Mutating a minibinder against an integron-associated effector binding protein

Our target is a Mycobacteriales protein containing an integron-associated effector binding domain, possibly shown only in part: MDFNVVDRPETLVAGTVLRSPALAVEGPRRAKVEEAWKRNLSRRLPGPPTTAYVDHAPEINSYLTHIVGYRCRSLDDLLPGDVLARVPGGRFARFIASGDNLGDTIVSIWRAVWDAEAAGRFVRSYTGDWEHYPDAHTAEVFVALADEPSDG

Our starting binder has 64 residues: MSKLTKKDLLETIDEYVPDEKDRKALKKIVRDLYKKYGDGLTDGSSSIGYLIQLAVIVFQVQNN

Backbone model:
Amino acid sequence: MDFNVVDRPETLVAGTVLRSPALAVEGPRRAKVEEAWKRNLSRRLPGPPTTAYVDHAPEINSYLTHIVGYRCRSLDDLLPGDVLARVPGGRFARFIASGDNLGDTIVSIWRAVWDAEAAGRFVRSYTGDWEHYPDAHTAEVFVALADEPSDG
Amino acid sequence: MSKLTKKDLLETIDEYVPDEKDRKALKKIVRDLYKKYGDGLTDGSSSIGYLIQLAVIVFQVQNN
Repeated sequence: MDFNVVDRPETLVAGTVLRSPALAVEGPRRAKVEEAWKRNLSRRLPGPPTTAYVDHAPEINSYLTHIVGYRCRSLDDLLPGDVLARVPGGRFARFIASGDNLGDTIVSIWRAVWDAEAAGRFVRSYTGDWEHYPDAHTAEVFVALADEPSDG
Repeated sequence: MSKLTKKDLLETIDEYVPDEKDRKALKKIVRDLYKKYGDGLTDGSSSIGYLIQLAVIVFQVQNN
């Protein structure tokens, strides 16, 4: 699977917050993610369904903040009880794929991200990643990239 | 977990989508997708991927 390097503005994502890895056991974490998506399903979202991964802290048990929610234009879109996160603007590796099964499509995209990183095709900054769904069969993932070393 | 069926998708819409007009519109969309993709729509999905699909469909119905 190929990717494109793109520049993106800041993205605001709000929704249900899941903490990891203190809560990232296979069964219980899966149930919490399911409940978060059911919560999205049961509400009138002010923006399209969106997932974010922010606040990476690998030295603290690989802690990160997982947002299951929606894209916001501003704080005015924030629904009661939700948390807003900022995904900083910058350079991203953009992965997009479509398939009959959205779950398998999302898994295949993240596998491609990890394979590309392991192969040295880019260096991730871990400043914030996000995922959204242009339609029910398509996932689009933006993985934050470190700056080019040419200035270094 | 076992594979999810078209019946499971329709029942999830009934259980979690509160507005009757939205439920009817979503069920039509689900049936049309199932005609186009068949068992591939839910085959191999985790329950999470299935829920994401429904959330996307719900959002599109509510904003179109």

The site includes a target helix bearing E34, W37 and L41, the loop after it, and the regions around N101 and Y133. The binder meets it mainly through its third helix. I give target residues a letter and number, and binder residues a position. All structures and binding changes here come from computer prediction, not experiment. Each trial starts from the running best and is compared with it.

1. We begin with P to L at position 18, in a loop touching S42, and I to L at position 52, on the third helix against W37, L102 and Y133. Predicted affinity falls. Position 52 keeps its partners while position 18 loses S42, but either mutation could be responsible.

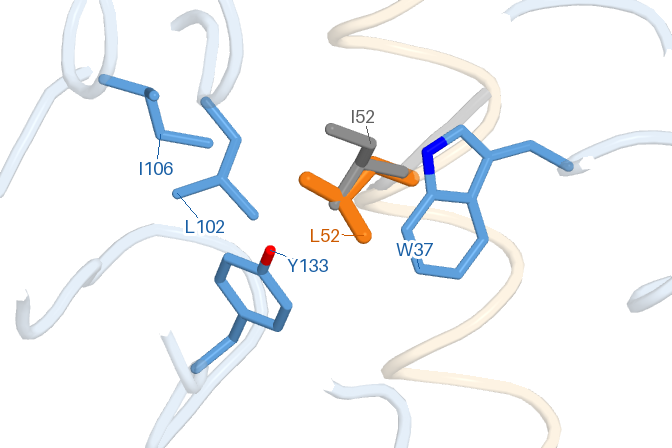
I to L at position 52, with the old side chain gray, the new orange, and target W37, L102, I106 and Y133 blue. The close-ups each come from a single predicted structure, whose polar contacts are dashed; some don't hold up in repeat predictions, and the text doesn't count them.

2. Next is Q to F at position 53, where the third-helix glutamine touches L102 and hydrogen-bonds to the A136 backbone. This is predicted to bind better and becomes the running best. The ring lies against L102 and A136, and position 52 gains I106, so nonpolar packing probably outweighs the lost bond.

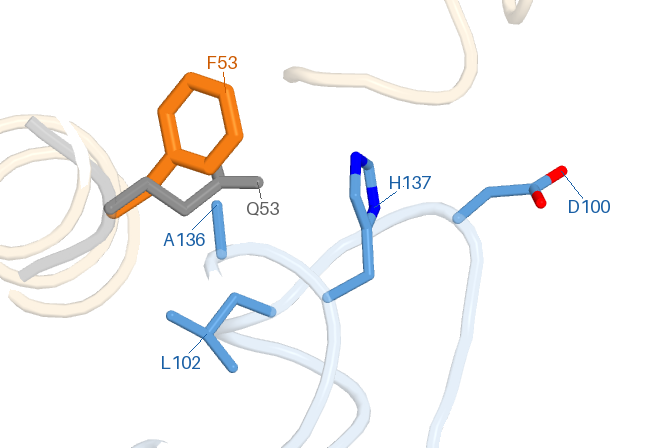
Q to F at position 53, beside target L102 and A136.

3. Two third-helix residues resting on L41 change together: L to A at position 54 and V to W at position 58. The calculation disfavors the pair. Both still touch L41, and tryptophan bonds to the L41 and R43 backbones, but hydrogen bonds to R30 and R44 disappear elsewhere, perhaps offsetting that gain.

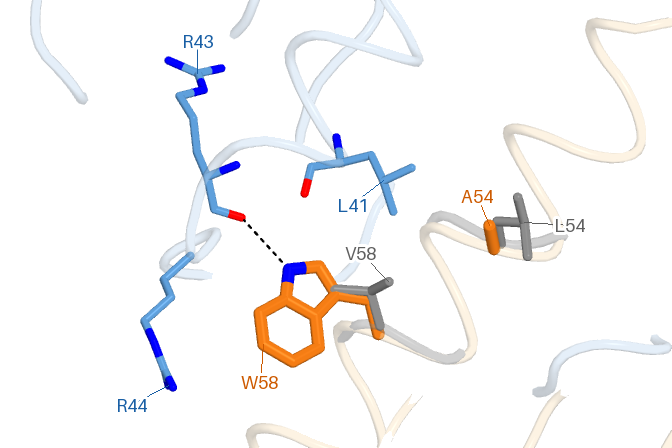
L to A at position 54 and V to W at position 58, near target L41, R43 and R44.

4. Now take F to G at position 53, the ring against L102 and A136. We get a weaker predicted binder. Glycine hardly reaches either residue, which supports the value of packing here, and it may also loosen the helix.

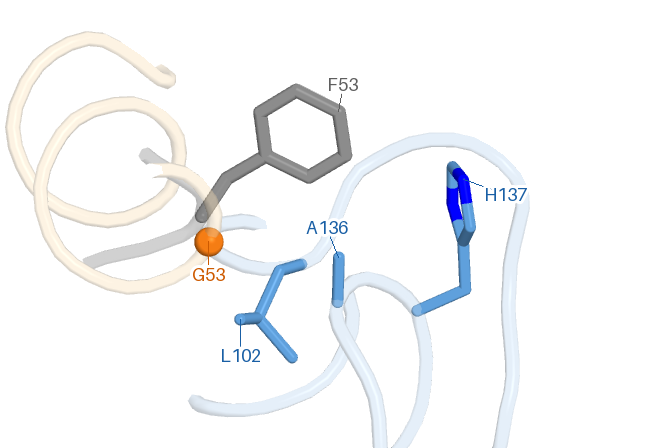
F to G at position 53, with target L102, A136 and H137.

5. I to T at position 48 alters a contact with V33, early in the third helix. Predicted affinity rises, and the mutation stays. Threonine touches both V33 and E34, and a smaller, polar group plausibly suits this partly charged surface.

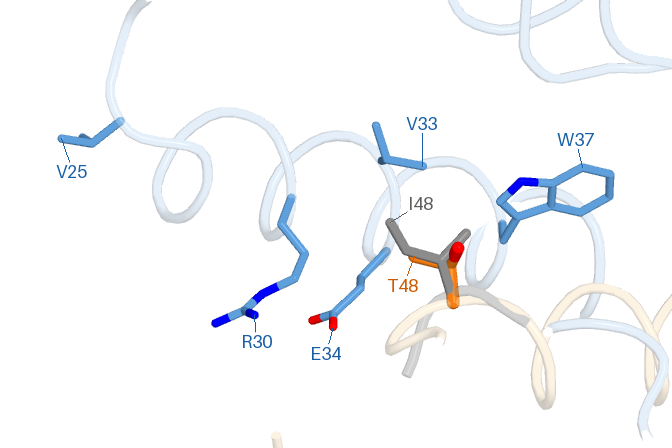
I to T at position 48, near target R30, V33 and E34.

6. Here we have L to M at position 9, on the first helix with no steady target contact, and A to Q at position 55, on the third against W37. The pair comes out ahead in the prediction and is carried forward. Glutamine spans W37, N40, L41, L45 and P49 and hydrogen-bonds to the L41 backbone, while methionine finds no partner. Glutamine looks the likelier cause, though it is not tested alone.

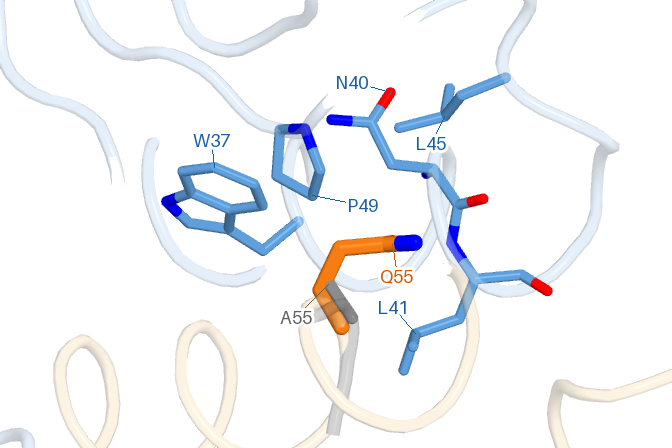
A to Q at position 55, among target W37, N40, L41, L45 and P49.

7. On the third helix, S to N at position 47 changes a hydrogen-bond partner of E34, and I to V at position 57 changes a residue grazing A136. The result is predicted to bind worse. Valine still grazes A136, while asparagine touches E34 without the bond, a possible source of the loss.

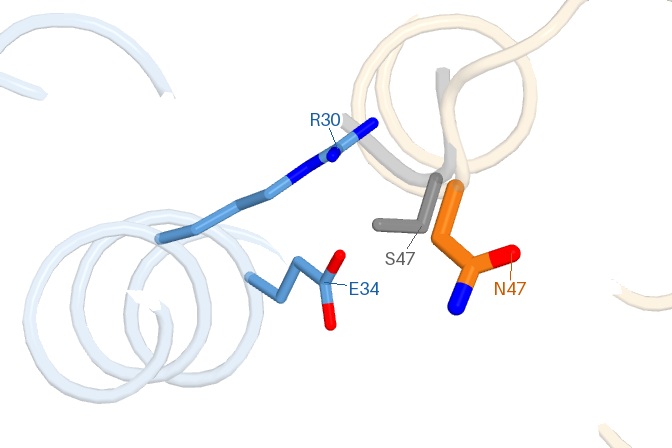
S to N at position 47, beside target R30 and E34.

8. On the second helix, L to M at position 33 replaces a residue just brushing H137. Predicted affinity is about unchanged, so leucine stays. Methionine only skims A136 and H137, probably too lightly to matter.

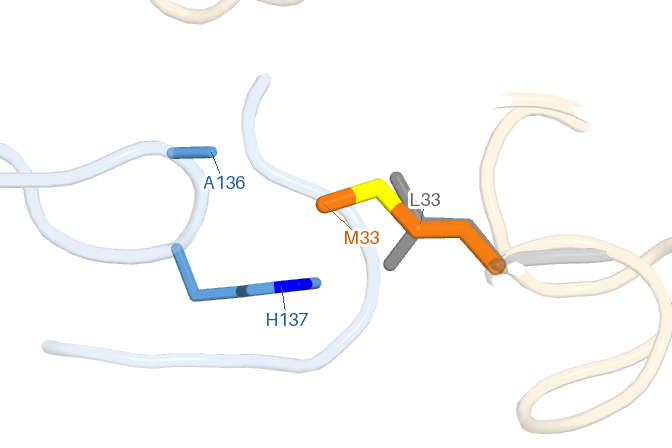
L to M at position 33, near target A136 and H137.

9. In the loop before the third helix, S to N at position 45 replaces a serine hydrogen-bonded to N101. This comes out behind in the prediction. Asparagine bonds to D104 instead, apparently a poor substitute for the N101 link.

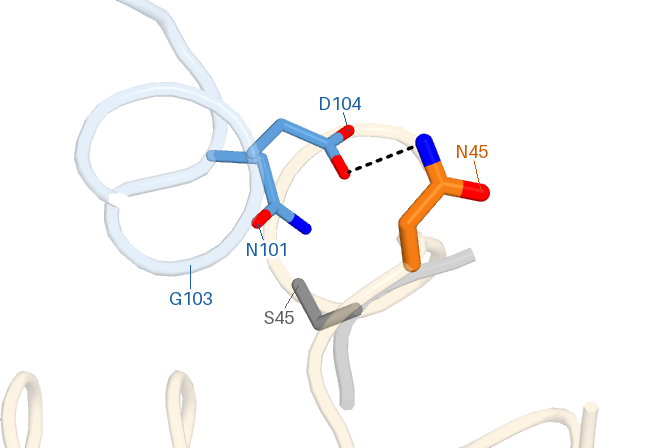
S to N at position 45, with target N101, G103 and D104.

10. Consider Q to A at position 55, which spans the patch from W37 to P49, with V to L at position 56, its neighbor against Y133, D135 and A136. Predicted affinity falls sharply. Alanine retains only W37, while leucine keeps valine's partners. Glutamine's lost contacts are a tempting explanation, but this trial cannot separate the mutations.

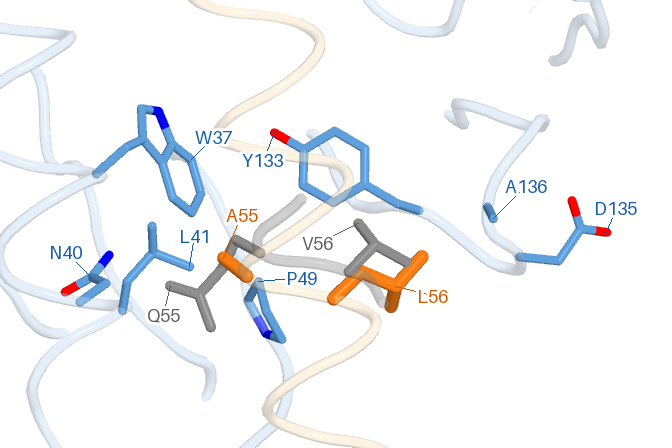
Q to A at position 55 and V to L at position 56, among target W37, L41, Y133 and D135.

11. Late in the third helix, F to E at position 59 replaces a ring lying across G47, P48 and P49. This is expected to be a weaker binder. Glutamate holds only P49, and its charge probably suits this nonpolar loop poorly.

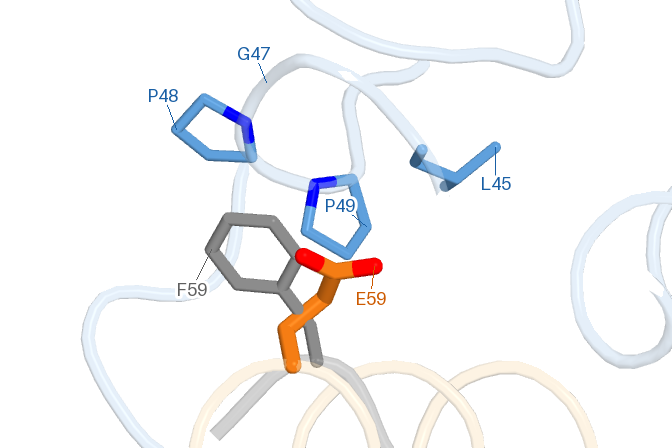
F to E at position 59, beside target G47, P48 and P49.

12. L to F at position 41 changes a binder loop residue whose backbone bonds to N101. The calculation disfavors it. Phenylalanine merely brushes D100, N101 and H137, and positions 40 and 41 both lose their bonds to N101, suggesting that the ring displaces the loop.

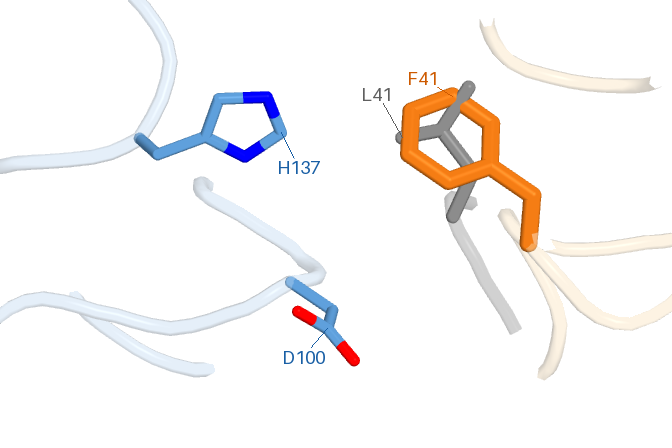
L to F at position 41, near target D100 and H137.

13. Now V to L at position 56 comes alone, again at the contact with Y133, D135 and A136. It is predicted to bind far worse. Leucine trades D135 for P49, and position 52 shifts from I106 to L102, so the longer side chain may not fit. This mutation suffices for a large loss, which means trial 10 does not establish glutamine's worth.

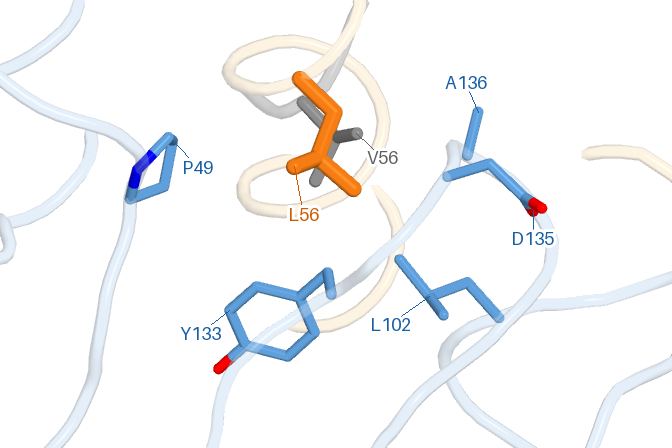
V to L at position 56, among target P49, Y133, D135 and A136.

14. Y to Q at position 37 replaces a second-helix ring resting on D100 and H137. Predicted affinity drops. Glutamine makes no lasting target contact, and positions 40, 41 and 43 lose their backbone bonds to N101. Tyrosine may therefore also brace the adjoining loop.

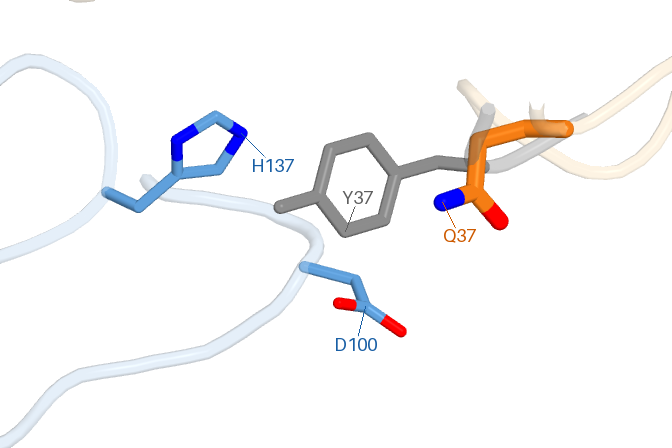
Y to Q at position 37, beside target D100 and H137.

15. D to E at position 22, a second-helix residue grazing R44, comes with F to L at position 59, the ring over G47, P48 and P49. The pair lands far behind in the prediction. Glutamate forms a salt bridge with R44, but leucine scarcely reaches the prolines. Losing the ring is a plausible cause given trial 11, though neither mutation is isolated.

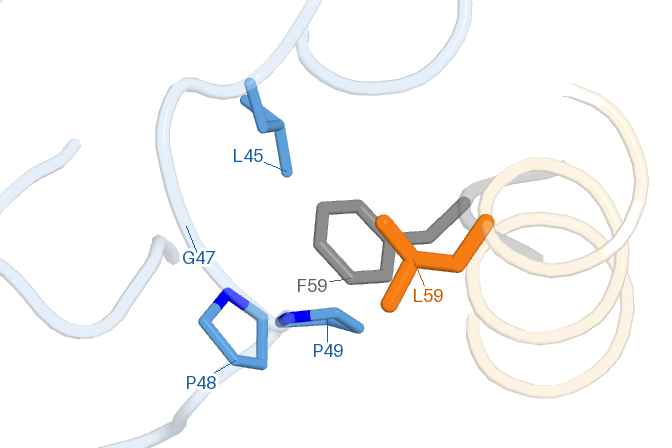
F to L at position 59, with target L45, G47, P48 and P49.

16. G to D at position 49 puts a side chain where the third helix only brushes G103. The calculation favors it, and it joins the running best. Aspartate sits against G103 and I106, so the likely benefit is filled space, as no salt bridge appears.

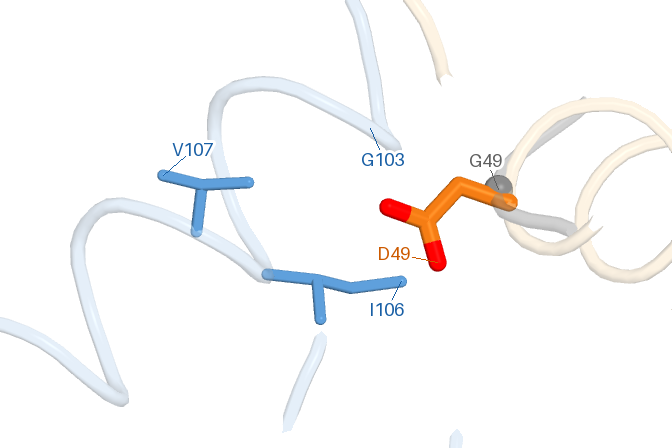
G to D at position 49, near target G103, I106 and V107.

17. S to A at position 45 returns us to the loop serine bonded to N101. This is expected to be a much weaker binder. Alanine hardly meets N101, and position 49 loses I106. Both replacements tried here give up the N101 bond, which points to the importance of serine's hydroxyl.

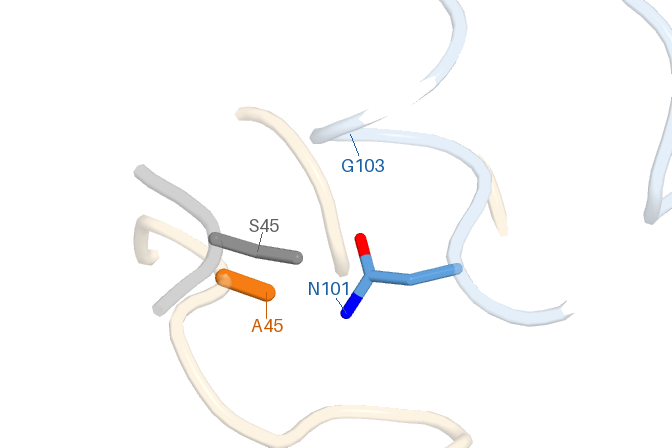
S to A at position 45, beside target N101 and G103.

The best design overall carries L to M at position 9, I to T at position 48, G to D at position 49, Q to F at position 53 and A to Q at position 55. It is predicted to bind far better than the start, with a confidently modelled interface.

Here is its sequence: MSKLTKKDMLETIDEYVPDEKDRKALKKIVRDLYKKYGDGLTDGSSSTDYLIFLQVIVFQVQNN

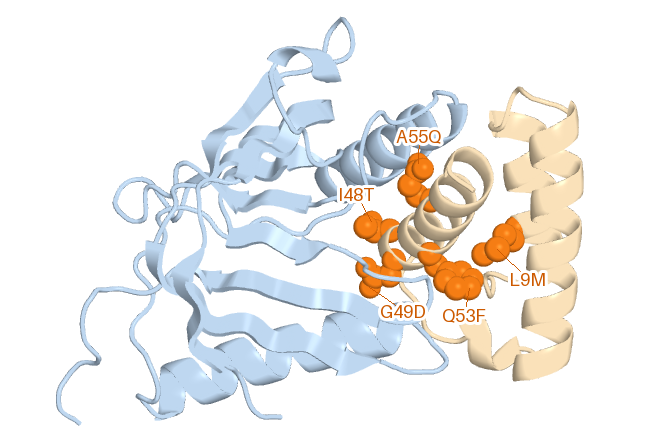
The final complex, with the target pale blue, the binder pale orange and the mutated side chains as orange spheres.

So what does this target want? The predictions favor a helix with nonpolar residues at positions 51, 52, 54 and 58 over W37 and L41, and phenylalanines at position 53, against L102 and A136, and position 59, over the proline loop. They favor compact valine at position 56, threonine at position 48, aspartate at position 49 and probably glutamine at position 55. They also favor a loop hydrogen-bonded to N101 through its backbone and serine at position 45, with tyrosine nearby at position 37. Serine at position 47 may help by bonding to E34.

The predictions argue against removing those aromatic rings, putting leucine at position 56, or disturbing the N101 bonds, as phenylalanine at position 41 does. In these models, a new hydrogen bond or salt bridge is no guarantee of improvement when established contacts are lost along with it.